Substitutions in a minibinder against an Rrf2 family transcriptional regulator

The target was a bacterial Rrf2 family transcriptional regulator.

Target sequence: MQITRQSEYAIKTLIEIAKAPFGEVLSTKFIAEQQDIPEDFLKKTIKLLSMGDLVTTQRGTRGGVRLAKPAEKITVADIVSSIEGPIALNVCLSPGYECPNKSNCKVSGVLAKAQHAMLKELKNVTLDELV

Starting binder sequence: DDEEEDRRLERAIEFFANEFLEAFGEILEEAPDGDRDELERAAEFLVAYYANQLQRYAIYNLDDDDDDDDVRRFKRHTRRFRREVRRRARRLLQ

Folding the sequences together gives this model.
């Protein structure tokens, strides 16, 4: 797993929405313009965020996107996992994966500590802290 | 059309469910005396991983407009997918 440009755009998108009062609907065109994101790519990103219950979309002349829950209840880990799936540095660090070298591998132990530190940081930062 | 999209979605669900079972089966073969809590966490990681793969497939291959009905449909199928693979994982752990 790696953090991609789509994850960066997802974070920027949510920051833009969170600047507005909670419940306010922003158009995808406005978000794309403000954050310099290709609109087609933004639309797919918003759908992934909606699948993860971070945003709600609506149709019509007042259509667009709004937060599905308060910004202080959305962690950066939530955003990244909605885009990339569950976070792990490599397959050997996935919960329950039995690496053939795990019992004898000091490298796996160092990477497990690094993954834990990364996840701790991503889970401790909420969207409201980024606005 | 909707009927073709439903068939493709059903095929994708079956594909990712088989990938889930293959991956979890390998974990069980490699750790026959594995701790039950760790194996359950591995299953949940794989559920989340393949659910995300299914969601990405649906959005990139089956969604050709900005309709909320597509997202709701994909969410329902993803919930069904999660239940199905969890059920299969529990049977393998028995």
């Amino acid at each position: 797993m790696q953090i991609t440009r789509q994850s960066e755009y997802a974070i920027k998108t949510l920051i833009e929405i969170a600047k507005a009062p909670f419940g306010e609907v922003l158009s995808t065109k406005f978000i794309a313009e403000q954050q310099d994101i290709p609109e087609d790519f933004l639309k797919k990103t918003i759908k992934l965020l909606s699948m993860g219950d971070l945003v709600t979309t609506q149709r019509g002349t007042r259509g667009g996107v709004r937060l599905a829950k308060p910004a202080e209840k959305i962690t950066v880990a939530d955003i990244v996992s909605s885009i990339e799936g569950p976070i792990a540095l490599n397959v050997c660090l996935s919960p329950g994966y039995e690496c053939p070298n795990k019992s004898n591998c000091k490298v796996s132990g160092v990477l497990a500590k690094a993954q834990h530190a990364m996840l701790k940081e991503l889970k401790n930062v909420t969207l409201d802290e980024l606005v | 059309d909707d009927e073709e999209e439903d068939r493709r979605l059903e095929r994708a669900i079956e594909f990712f469910a088989n990938e889930f079972l293959e991956a979890f089966g390998e974990i069980l073969e490699e750790a026959p005396d594995g701790d039950r809590d760790e194996l359950e966490r591995a299953a949940e990681f794989l559920v989340a991983y393949y659910a995300n793969q299914l969601q990405r497939y649906a959005i990139y291959n089956l969604d050709d407009d900005d309709d909320d009905d597509d997202v709701r449909r994909f969410k329902r199928h993803t919930r069904r997918f999660r239940r199905e693979v969890r059920r299969r994982a529990r049977r393998l752990l028995q």

All structures and changes in binding described here were computed, not measured.

The first variant, R41Q/A42W, left predicted affinity about level with the starting design, which remained the incumbent. On the binder's second helix, Trp42 reached target Leu93 where alanine had made no lasting contact, but to no evident benefit. Position 41 stayed out of the interface.

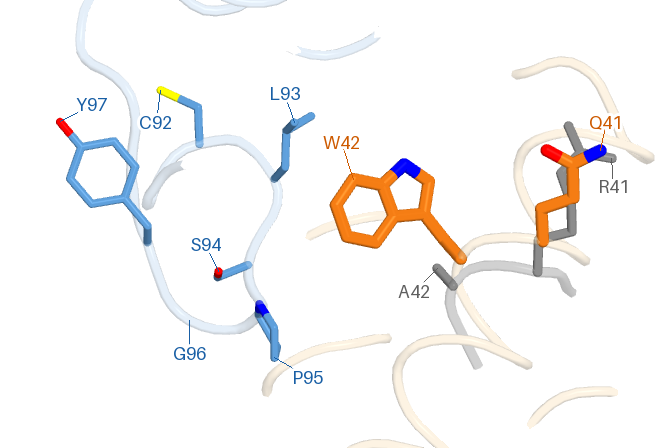
R41Q/A42W and target Leu93 to Pro95, with old side chains in gray, new ones in orange and target residues in blue. The close-ups each come from a single predicted structure, whose polar contacts are dashed; the discussion ignores those that don't recur across predictions.

With N52T/V71F, computed binding went down. Binder Thr52 lay against target Gly85 as asparagine had, and Phe71, on the third helix, touched target Met51 as well as Lys47. Despite new bonds to target Glu84, binder Phe74 left Met51 and salt bridges to target Asp53 and Arg59 broke, so the larger ring may have disturbed the third helix.

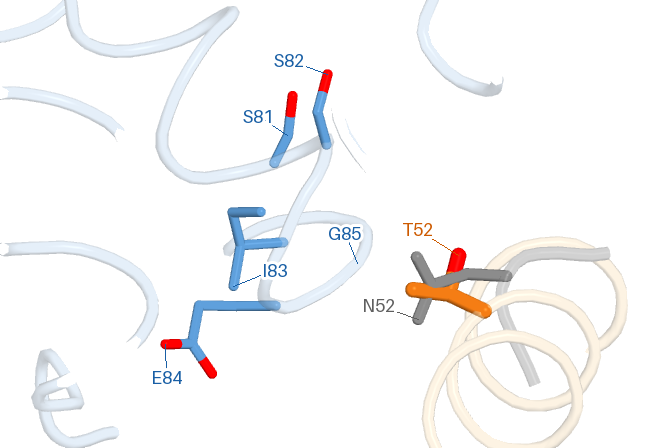
N52T with target Ser81 to Gly85.

The calculation disfavored F45M/Y60F. Binder Phe45 had covered target Pro86, Ala88, Ser94 and Pro95, whereas the flexible methionine reached only Pro95. Removing the hydroxyl of binder Tyr60 also removed its hydrogen bond to target Gln6, although the two effects could not be separated.

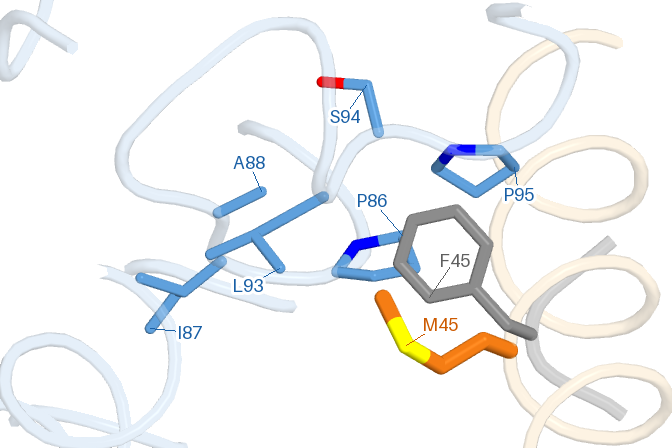
F45M with target Pro86, Ala88, Ser94 and Pro95.

D66E made little difference to computed binding. Asp66, in the loop before the binder's third helix, had only grazed target Lys43 and Lys47, and the longer glutamate found no stable partner.

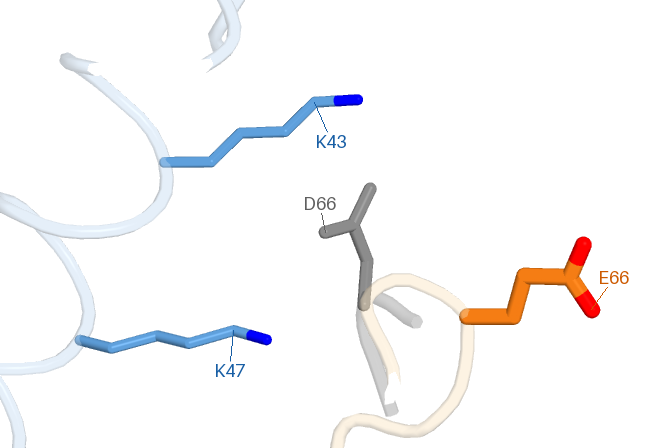
D66E with target Lys43 and Lys47.

For I27V/Y60I, predicted affinity decreased sharply. Ile27, on the binder's first helix, had scarcely reached target Gly96, while Tyr60 had engaged target Gln6 and Lys44. Replacing the tyrosine seemed the likelier cause, but the variant could not be placed reliably on the target.

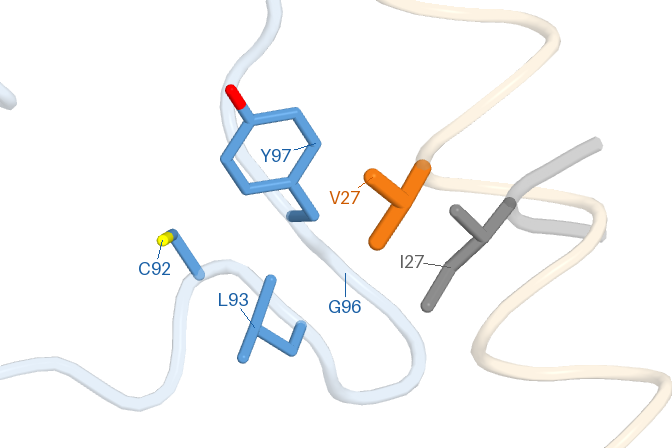
I27V with target Gly96 and Tyr97.

A31K/Y49L/N52S/R56K was expected to be a much weaker binder, and its pose was uncertain. Binder Ala31 had lacked a lasting contact, but Tyr49 and Asn52 had rested on target Pro86 and Gly85. Binder Arg56 had hydrogen-bonded to both Gln6 and the Ile83 backbone of the target, a span that lysine's single amino group might not cover.

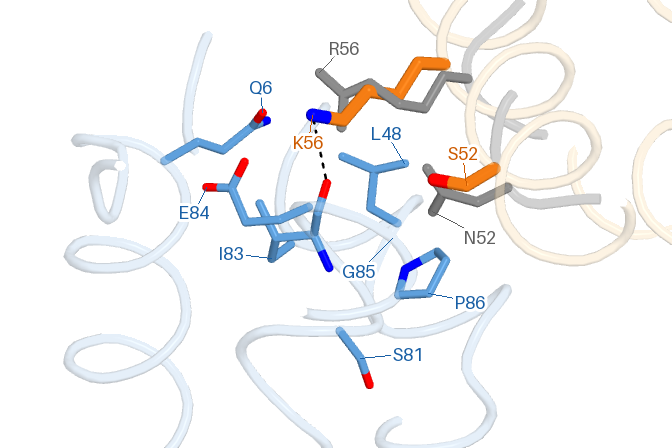
N52S/R56K with target Gln6, Leu48, Ile83 and Gly85.

Computed binding went down with F45I/A48F, and no dependable pose emerged. The pair removed a flat ring from the target surface around Pro86 and put a bulky one where binder Ala48 had fitted against that proline. Lost packing and crowding were both possible causes.

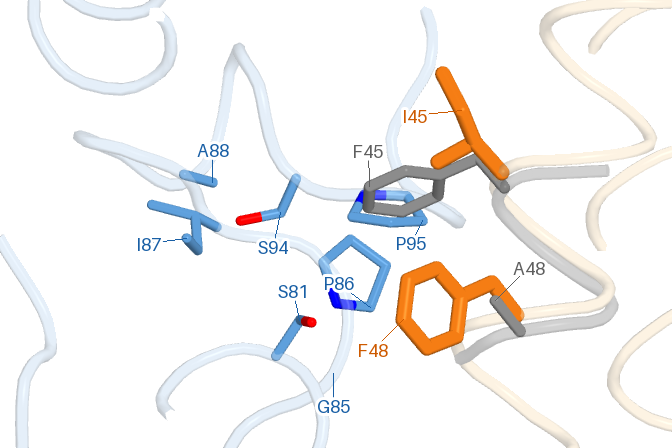
F45I/A48F with target Gly85, Pro86 and Pro95.

E30R/D68E increased predicted affinity and became the incumbent. Binder Glu30 had sat at the edge of target Glu98, so arginine plausibly relieved a repulsion, and it also hydrogen-bonded to the backbone of target Tyr97. Binder position 68 traded a hydrogen bond with target Thr57 for packing against target Arg59. Either substitution could have contributed.

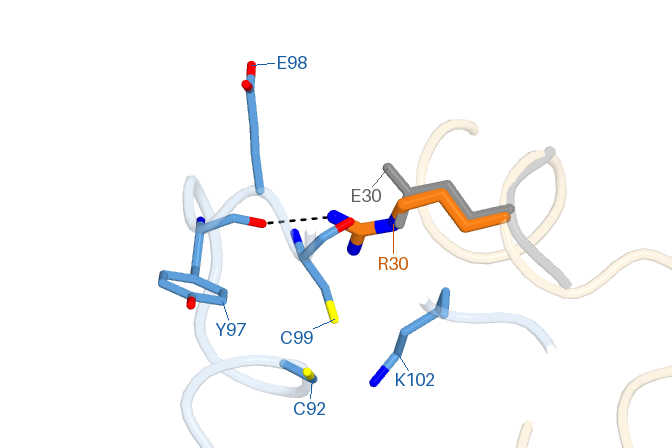
E30R with target Tyr97 and Glu98, the old binder superimposed on the new pose.

F45E/E68D was strongly disfavored by the calculation and gave no trustworthy pose. Asp68 merely restored the binder's original residue. Glu45 put a charge in place of a ring that had covered target Pro86, Ala88, Leu93 and Ser94, probably a poor match for this largely nonpolar patch.

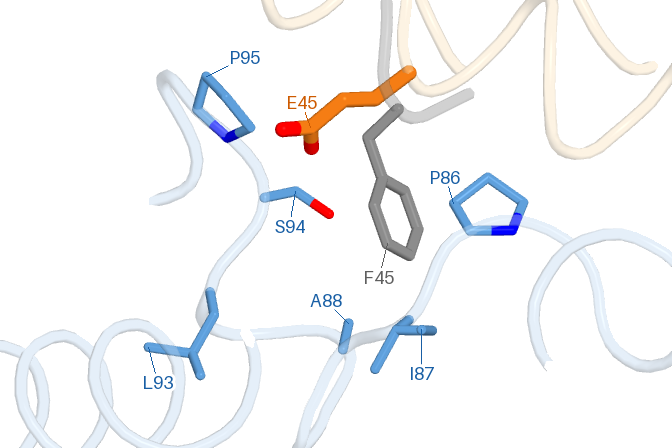
F45E with target Pro86, Ala88, Leu93 and Ser94.

With A31N/F45Y/Y49V/D67M, computed binding went up, and all four substitutions were carried forward. Binder Asp67 had only brushed target Arg59, whereas Met67 settled among target Lys43, Ile46, Lys47 and Thr57, whose hydrocarbon portions suit a flexible nonpolar chain. Tyr45 kept a ring on target Pro86 and hydrogen-bonded to Ser94, Val49 still met Pro86, and Asn31 skimmed target Gly96 and Glu98. The pose also shifted, pairing binder Asp66 and Asp69 with target Arg59, so no single change could be credited.

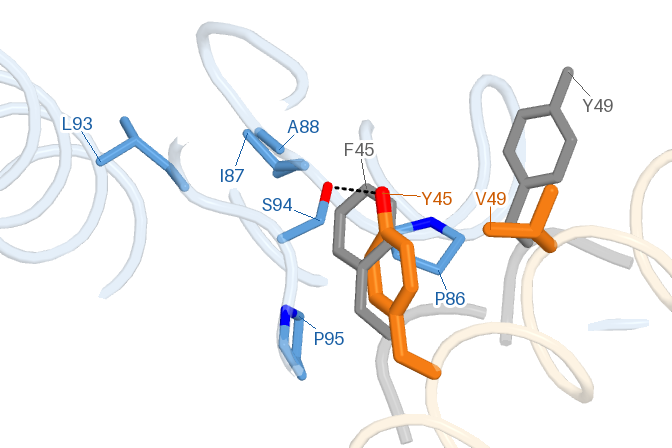
F45Y/Y49V with target Pro86, Ser94 and Pro95.

Predicted affinity decreased with D70Y. Asp70, on the binder's third helix, had formed a salt bridge with target Lys47. Tyrosine still touched the lysine, but neutral packing apparently could not replace the charge pairing.

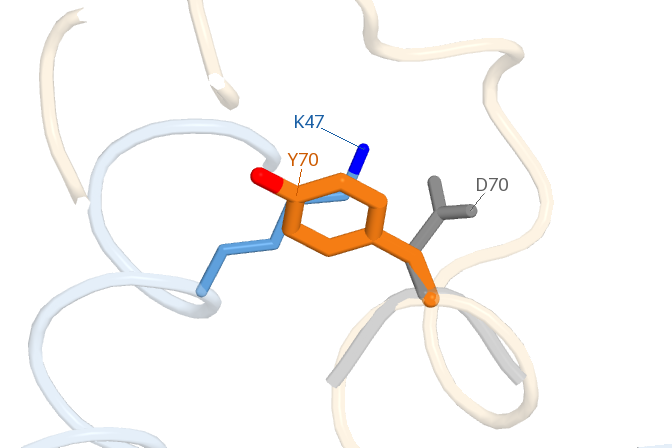
D70Y with target Lys47.

Y45E/M67Q sent computed binding steeply down. Binder Glu45 retained target Pro95 but lost Pro86 and Ser94, and Gln67 withdrew from the site around target Ile46. The salt bridges of binder Asp66 and Asp70 also disappeared. More polar side chains seemed to have loosened two packing sites at once.

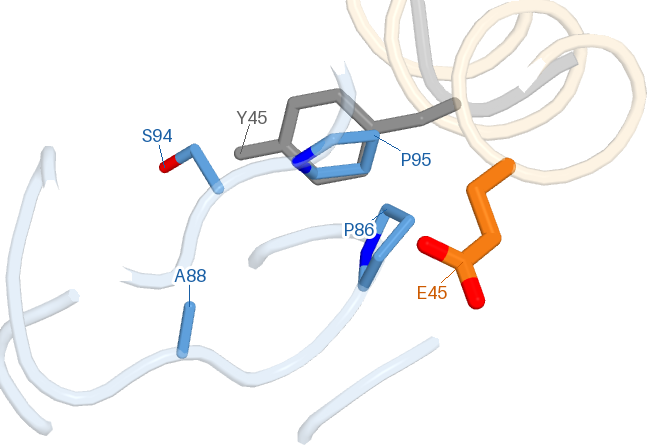
Y45E with target Pro86, Ser94 and Pro95.

The calculation favored N52H, which became the incumbent. Binder Asn52 had simply rested on target Gly85. Histidine lay along target Ile83, Glu84 and Gly85 and hydrogen-bonded to the backbone of Ile83 and Gly85, suggesting that a polar ring suits the exposed main chain where this target helix ends. Binder Asp63 also gained salt bridges to target Lys44 and Lys47.

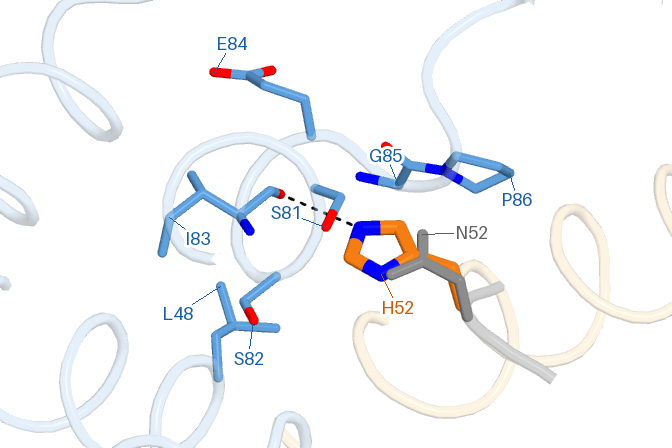
N52H with target Ile83, Glu84 and Gly85.

V71W was expected to be a weaker binder. Val71 had fitted against target Lys47 and Ser50, while tryptophan made only glancing contact with Ser50 and Met51. Binder Met67 also lost its contact with Lys47, consistent with the indole being too large for this site.

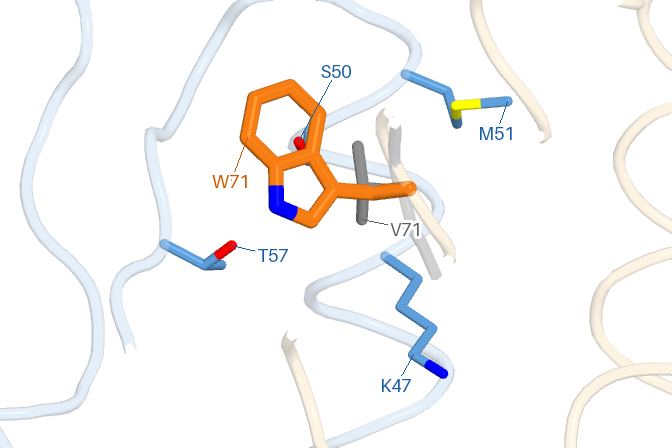
V71W with target Lys47, Ser50 and Met51.

Predicted affinity increased with Q55V/F74Y, and both substitutions were kept. The two binder positions touched target Met51 before and after, so their contacts did not explain the gain, though valine may be a better nonpolar partner. Nearby, binder Val71 reached Met51, and Asp64 paired with target Lys47 as Asp63 lost its salt bridges.

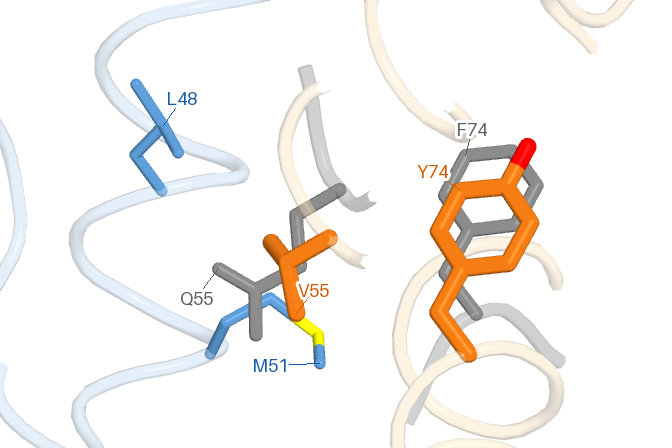
Q55V/F74Y with target Leu48 and Met51.

Under Y60N/K75L, computed binding went far down. Binder Asn60 still hydrogen-bonded to target Gln6, but binder Arg56 no longer did. Leu75 stayed on target Met51 while giving up lysine's salt bridge to target Asp53 and hydrogen bond to the Ser50 backbone. These polar losses probably mattered.

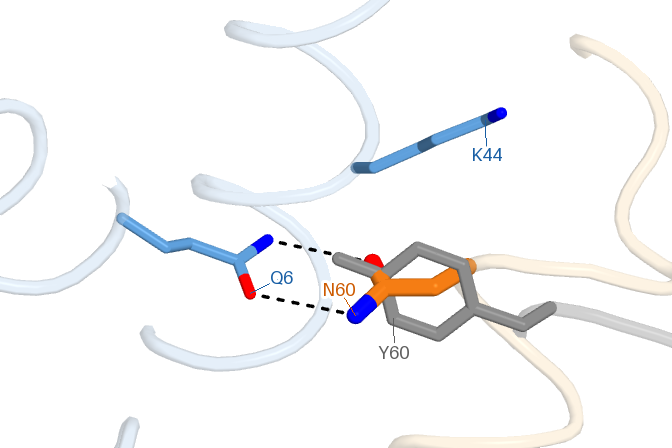
Y60N with target Gln6 and Lys44.

F16Y/G34A left predicted affinity essentially unchanged and was not adopted. Neither binder position, one in the first helix and one in the following loop, held a lasting target contact before or after.

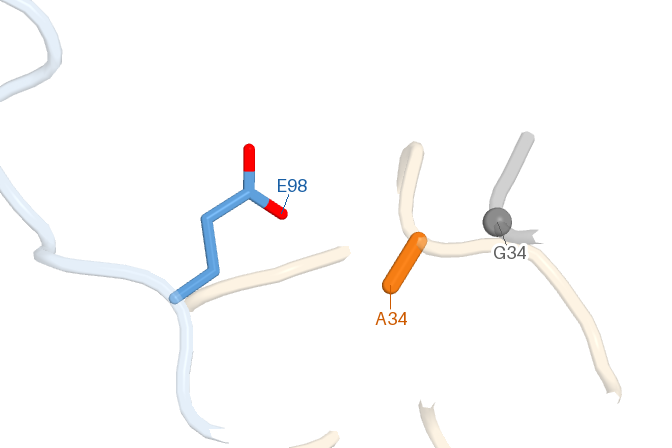
G34A with target Glu98.

For L54F/Y60E, computed binding was about the same, and the incumbent stood. Binder position 54 remained outside the interface. Glu60 lost the hydrogen bond to target Gln6 but formed a salt bridge with target Lys44, which may have compensated.

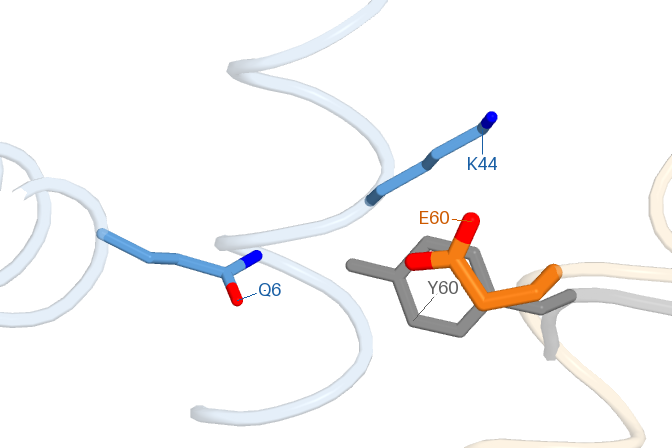
Y60E with target Gln6 and Lys44.

The best design carried E30R/A31N/F45Y/Y49V/N52H/Q55V/D67M/D68E/F74Y. It was expected to be a far stronger binder than the starting design, and its interface was modelled with confidence.

Final binder sequence: DDEEEDRRLERAIEFFANEFLEAFGEILERNPDGDRDELERAAEYLVAVYAHQLVRYAIYNLDDDDMEDDVRRYKRHTRRFRREVRRRARRLLQ

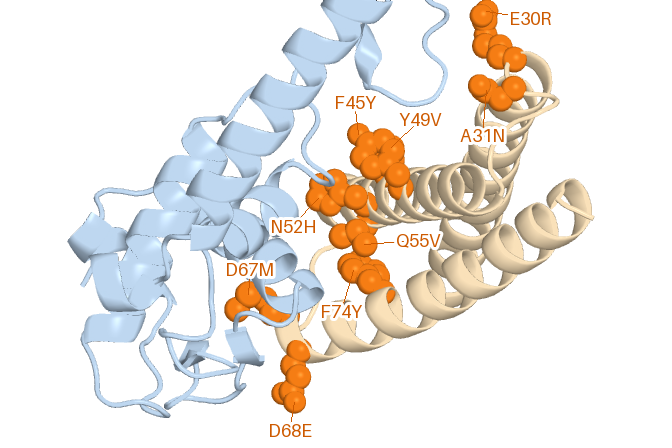
The final complex, with the target in pale blue, the binder in pale orange and side chains that differ from the start as orange spheres.

Against this target, the predictions favored a second helix with an aromatic ring at binder position 45, over target Pro86 and Pro95, and compact Ala48 and Val49 alongside. Histidine at 52, bonded to the target backbone at Ile83 and Gly85, was the only gain isolated to one substitution. Every incumbent retained Arg56 and Tyr60, facing target Gln6, and Ile59, against target Lys44, Lys47 and Leu48, although glutamate was tolerated at 60.

Elsewhere, the favored design placed methionine at 67 against target Ile46 and surrounded target Met51 with Val55, Val71 and Tyr74. Complementary charges bordered this packing: binder Asp64, Asp66, Asp69 and Asp70 faced the target's Lys44, Lys47 and Arg59, while binder Arg30 and Lys75 paired with target Glu98 and Asp53.

The calculation argued most directly against a bulky ring at binder position 71 and against losing the acid at 70. It also disfavored variants that removed the ring at 45 or replaced Arg56 or Lys75, though these always carried other substitutions. Changes confined to positions with little or no target contact brought no predicted benefit.